# Mutations in a minibinder against HypA

The target was the hydrogenase maturation nickel metallochaperone HypA from Symbiobacterium.

Target sequence: MHELGLAENVIAAVGSDARRRGFTRVSRVTLRVGEWSAVLPDSLEAGFHLLASLEGDLFAGTELRIEREPARGICTACGSTFPAGRTGLVCPACGGPGRLESGVELEIASYEGE

Starting binder sequence: RRRRVPLRIRMVAQPPAEAARFQRVRAADLGPLVEEIQRRGGRVYVVRYDPRTDTWEVYIEAQ

Folding the sequences together gives this model.
């Protein structure tokens, strides 16, 4: 299942960074999934909780927050990324032309822990 | 004390074609790499984790 592999990658990336920073527990992980992504949020959440239950103390009881977002554009002039749905492909930072960011499955926005 | 850490790591199905450089990065180095590249205005795209080598395949797009 594609979502299980993504969940594995999320846990690996967050876990590595959290351990590097000395965290003993991750309480929340926030993901962004674009409206054009083929990722199914319910499947991703199920895969995450399954794999988190196998990770011992670091991910014990971790909340997964999934935010849906408009498609993302990349400005060809300044390189900023932006949500493409509300402003079309006009860069809100500089007014330049944008293109759709392709191939993005999901973004790990942040995590919380201690 | 609870802390929030912004990561902003993008996972992609296929590497961006034109401006990005491939790099294999040890898992422990991924966070620092992302922070440094983003500080310079660039972007890091993560493709896959290889558990046998404990490394990530990434693409870096400079500003």
């Amino acid at each position: 299942m594609h979502e299980l592999g993504l969940a594995e990658n999320v846990i690996a990336a967050v876990g590595s960074d959290a351990r590097r920073r000395g965290f003993t527990r991750v309480s929340r992980v926030t993901l962004r999934v674009g409206e054009w992504s083929a990722v199914l949020p319910d499947s991703l959440e199920a895969g995450f909780h399954l794999l988190a239950s196998l990770e011992g103390d670091l991910f014990a009881g971790t909340e997964l927050r999934i935010e849906r977002e408009p498609a993302r554009g990349i400005c060809t002039a300044c390189g900023s990324t932006f949500p493409a749905g509300r402003t079309g492909l006009v860069c809100p930072a500089c007014g330049g032309p944008g293109r759709l960011e392709s191939g993005v499955e999901l973004e790990i926005a942040s995590y919380e822990g201690e | 004390r609870r802390r929030r850490v912004p990561l902003r790591i993008r996972m992609v199905a296929q590497p961006p074609a034109e401006a990005a450089r491939f790099q294999r990065v040890r898992a422990a180095d991924l966070g620092p790499l992302v922070e440094e590249i983003q500080r310079r205005g660039g972007r890091v795209y993560v493709v896959r984790y290889d558990p046998r080598t404990d490394t990530w395949e990434v693409y870096i797009e400079a500003q």

All structures and binding effects described here, however plausible, were computed rather than measured.

## Design 1: A13D and A28E

Binder loop residue A13 lay against target E105 and formed a backbone hydrogen bond with target G103, while helical A28 grazed target S16 and R20. The pair was predicted to be beneficial, and this became the working design. D13 and E28 made backbone-mediated hydrogen bonds to target E105 and S16, respectively. These may have outweighed the like charges of D13 and target E105 and the loss of binder R10's salt bridge to target E107.

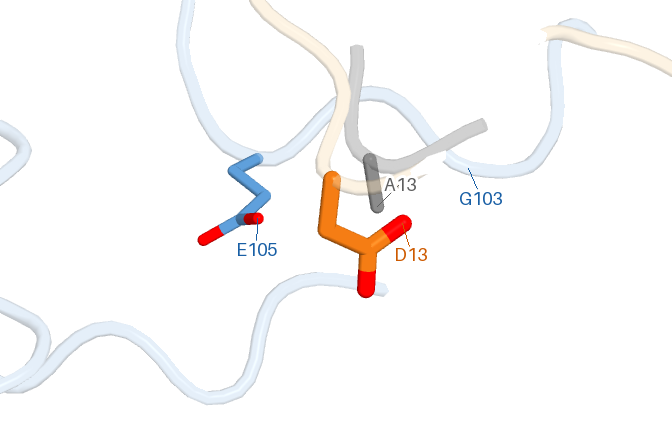
A13D with target G103 and E105, showing the old side chain in gray, the new in orange and target residues in blue. Each close-up shows one of several predicted models, with close polar atoms joined by dashes; only those that persist from model to model count as bonds in the text.

## Design 2: D13E and V47L

Binder D13 contacted target E105, and strand residue V47 brushed target N9. This design underperformed the working design in silico and was dropped. E13 hydrogen-bonded to target H2 instead, while binder M11 and V12 lost contacts along target G103–E105. The longer side chain may have displaced the loop, although V47L could have contributed.

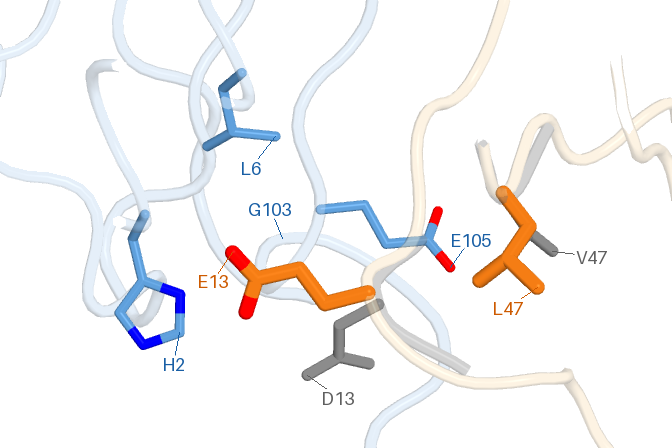
D13E and V47L with target H2, L6, G103 and E105.

## Design 3: V47S

Binder V47, in marginal contact with target N9, became serine. The mutation was expected to reduce affinity and was not kept. S47 made no lasting target contact. Binder I9 lost its packing against target I108, which perhaps cost more than R10 gained by restoring its bridge to target E107.

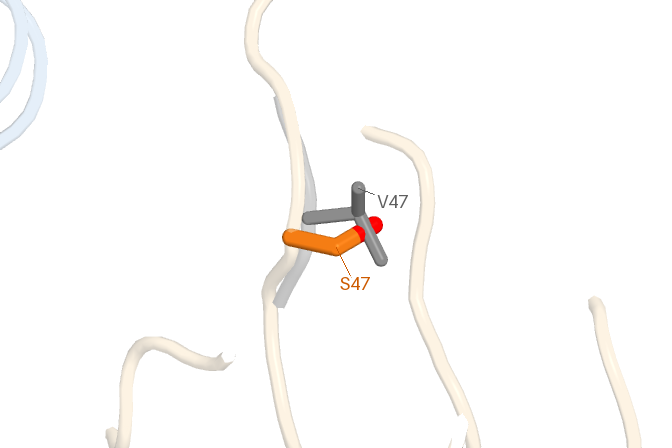
V47S, with no target residue close enough to draw.

## Design 4: L7V and Y45D

Binder loop residue L7 nestled among target V14, D17, I108 and Y111, and strand residue Y45 covered target V104. Predicted to be deleterious, the pair was discarded. V7 no longer reached target V14 or D17, and D45 left the interface. Both mutations reduced nonpolar contact, so either could have been responsible.

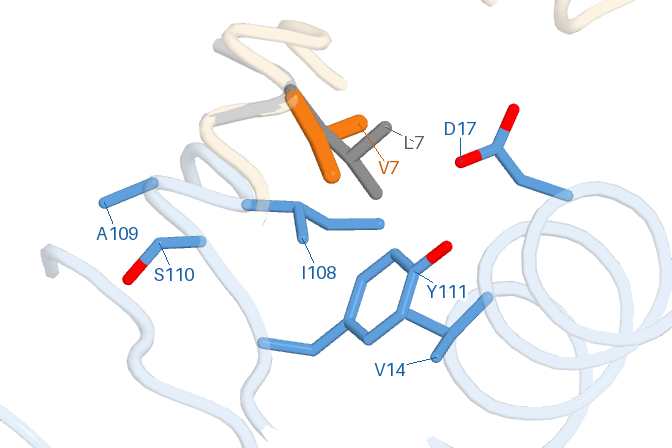
L7V with target V14, D17, I108, A109, S110 and Y111.

## Design 5: V12Q

V12, in the binder's second strand, rested against target G103 and V104. Glutamine underperformed by a wide margin in silico and was rejected. Q12 only skimmed target G103 and E105, suggesting that this target loop suits a compact nonpolar side chain better than a long polar one.

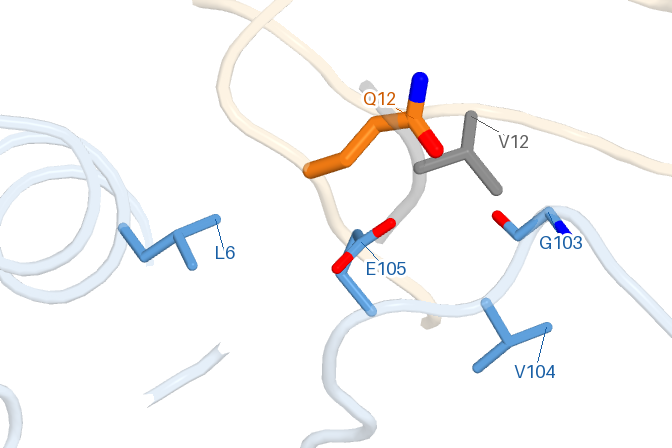
V12Q with target L6, G103, V104 and E105.

## Design 6: Q23E and V34A

Neither Q23, in the binder's third strand, nor V34, in its helix, consistently touched the target. The combination outperformed the working design in silico and replaced it. E23 and A34 also stayed off the interface, and binder L7 and I9 lost some packing, so the contacts did not explain the gain.

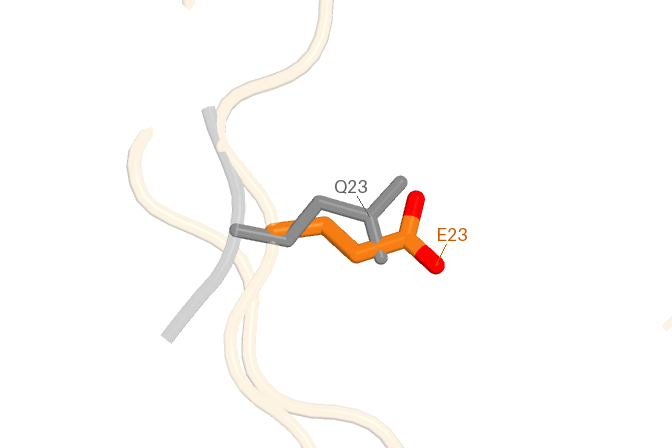
Q23E, with no target residue within drawing range.

## Design 7: P6F and L7V

Binder P6 lightly touched target A109 and S110, while L7 lay against target I108 and Y111. Together the mutations were expected to reduce affinity, and neither was retained. F6 settled against target S110 and V7 preserved leucine's contacts, leaving no obvious cause. Losing proline's rigidity or leucine's reach might have mattered.

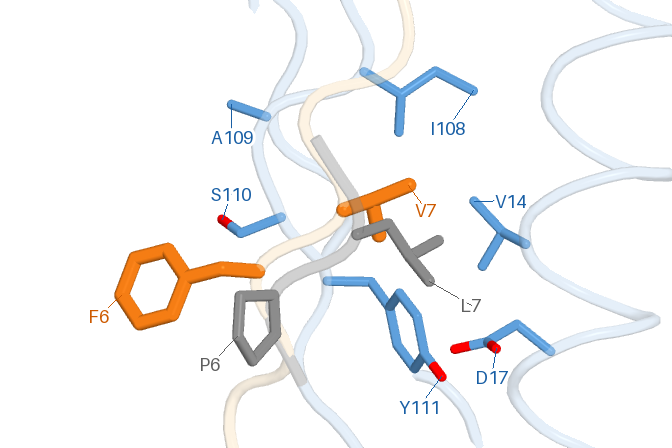
P6F and L7V with target V14, D17, I108, A109, S110 and Y111.

## Design 8: V47S

Binder V47, which now had no persistent target contact, was again changed to serine. The mutation was predicted to be beneficial and joined the working design. S47 gained no contacts that would explain this. The contrast with design 3 suggested that its effect depended on Q23E, V34A or both, perhaps through the binder's fold.

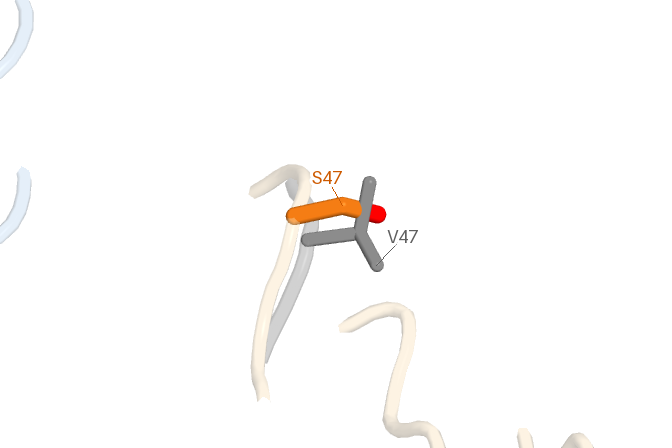
V47S, with no target residue near enough to show.

## Design 9: E57D and V58I

E57 and V58, in the binder's fifth strand, made no stable contact with HypA. The pair was predicted to be strongly deleterious and was set aside. Neither new residue engaged the target, and added packing between binder L7 and target V14 did not account for the decline.

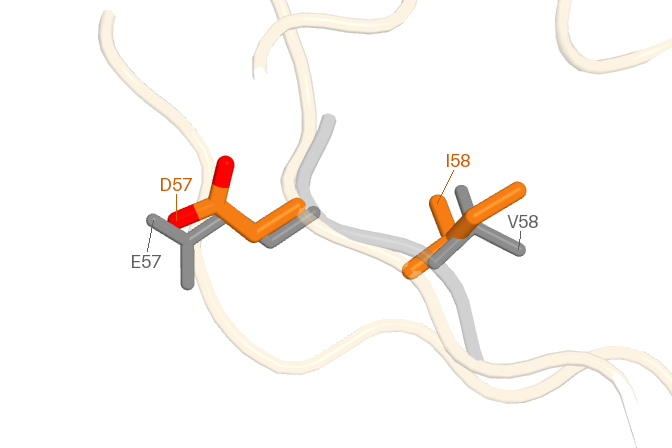
E57D and V58I, with no target residue in drawing range.

## Design 10: L7N

Binder L7 contacted target D17, I108 and Y111, and its backbone hydrogen-bonded to target A109. Asparagine was expected to reduce affinity sharply, so leucine stayed. No reliable binding arrangement emerged for this design. A polar amide is probably a poor partner for the nonpolar surface of target I108 and Y111.

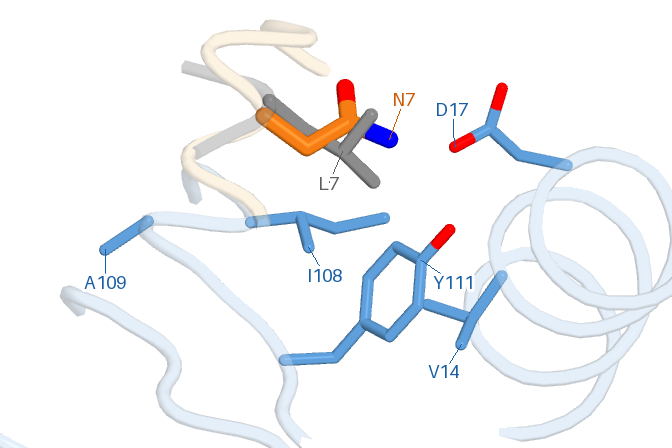
L7N with target V14, D17, I108, A109 and Y111.

## Design 11: Q14K and V46L

Binder Q14, in a loop, and V46, in the fourth strand, both lacked regular target contacts. The design greatly underperformed in silico and was dropped. K14 remained off the interface and L46 grazed target A13, while binder R10, M11 and V12 lost interactions with target E101, E105 and G103, respectively. Either mutation might have shifted the binder's second strand.

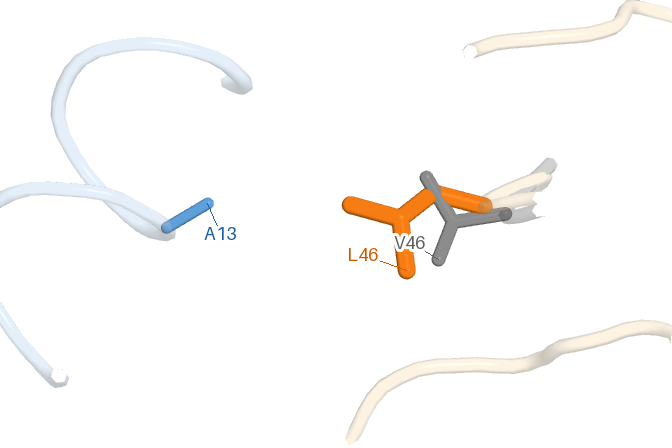
V46L with target A13.

## Design 12: E18M and Y45L

Binder loop residue E18 formed a salt bridge with target R99, while Y45 hydrogen-bonded to target E101 and covered target V104. The pair was predicted to be highly deleterious and was not adopted. M18 lay against target I74 instead, L45 lost touch with the target, and binder R10 lost its bridge to target E107. Nonpolar side chains apparently could not replace these polar interactions, though the mutations were not tested separately.

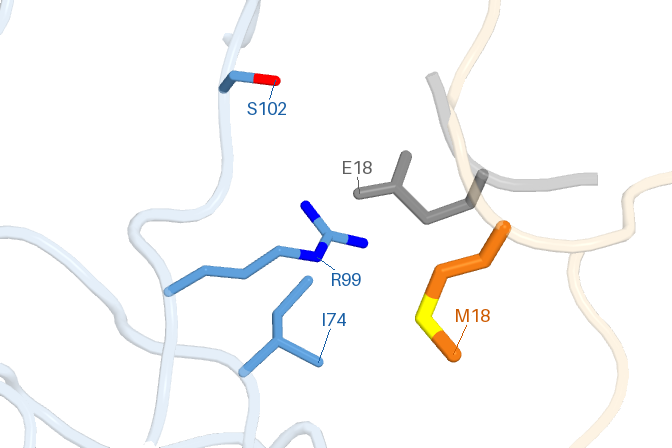
E18M with target I74, R99 and S102.

## Design 13: V46L and A62E

Neither binder V46 nor A62, near the C terminus, held a target contact. This combination was expected to reduce affinity greatly and was discarded. E62 made no contact, L46 brushed target A13, and the losses of design 11 recurred, although binder M11 gained target L6. The repetition pointed to V46L, whose extra bulk may distort the sheet, but it was never tested alone.

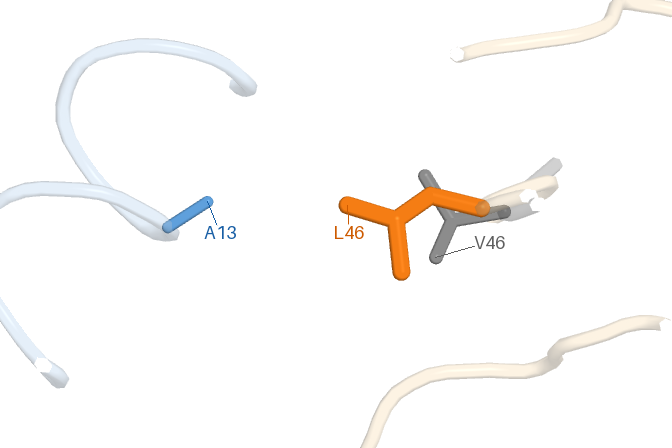
V46L beside target A13.

## Design 14: E57D

Binder E57, which did not engage the target, was shortened to aspartate. The mutation was predicted to be neutral, and the working design stood. D57 kept the charge and likewise stayed off the interface, which probably explained the tolerance.

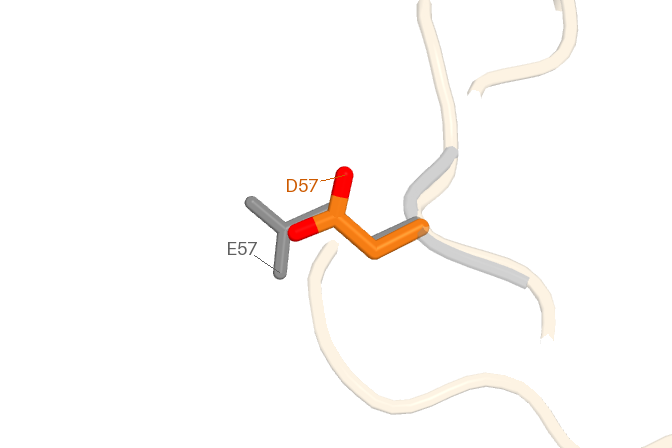
E57D, with no target residue close enough to show.

## Design 15: W56A and E57D

Binder W56 lay across target helix residues N9, A12 and A13, whereas E57 had no target partner. The design underperformed in silico and was rejected. A56 did not reach the helix, and binder A27 and E28 lost their hydrogen bonds to target S16. Since E57D alone was neutral, removal of the broad tryptophan ring was the likely cause.

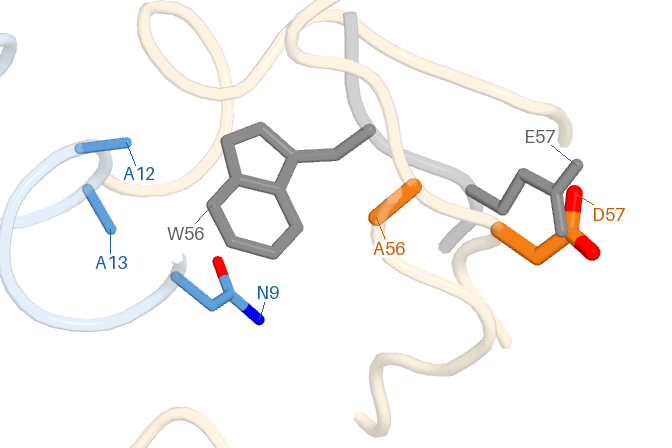
W56A and E57D with target N9, A12 and A13.

## Design 16: V58I

Binder V58, with no sustained target contact, became isoleucine. This was predicted to be strongly deleterious, and valine was retained. I58 stayed off the interface, yet binder R10, V12 and D13 lost interactions with target E101, V104 and G103, respectively. The added methyl group may have strained the binder's internal packing, and V58I probably accounted for design 9 as well.

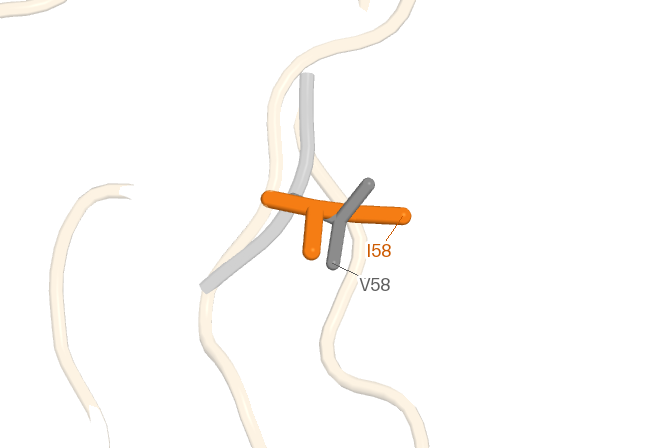
V58I, with no target residue near enough to draw.

## Final design: A13D, Q23E, A28E, V34A and V47S

Design 8 was the best overall. It far outperformed the starting binder in silico, and its interface was predicted with confidence.

Final binder sequence: RRRRVPLRIRMVDQPPAEAARFERVRAEDLGPLAEEIQRRGGRVYVSRYDPRTDTWEVYIEAQ

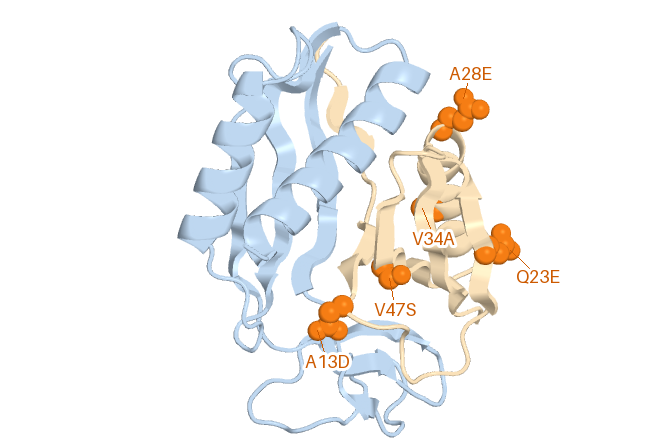
The final complex, with the target in pale blue, the binder in pale orange and mutated side chains as orange spheres.

## What the predictions favored

The predictions favored a binder whose residues 3–13 paired backbone to backbone along target G103–G113. Nonpolar side chains supported this pairing: leucine at binder position 7 against target I108 and Y111, compact valine at 12 against target G103 and V104, and the unvaried M11 against target V10, L106 and I108. A large aromatic at binder position 56 covered the target helix, with A27 and E28 hydrogen-bonding nearby to target S16.

Complementary polar groups completed the modelled interface. Binder R10 bridged target E101 and E107, Y45 hydrogen-bonded to target E101, E18 and E61 paired with target R99, and E35 paired with target R21.

The predictions disfavored polar amides at binder positions 7 and 12, truncation of W56, and extra bulk at 58 and probably 46. Paired mutations that shortened L7, lengthened D13 or replaced E18 or Y45 also fared poorly. Positions outside the interface mattered too, and serine at 47 was favored only once Q23E and V34A were present.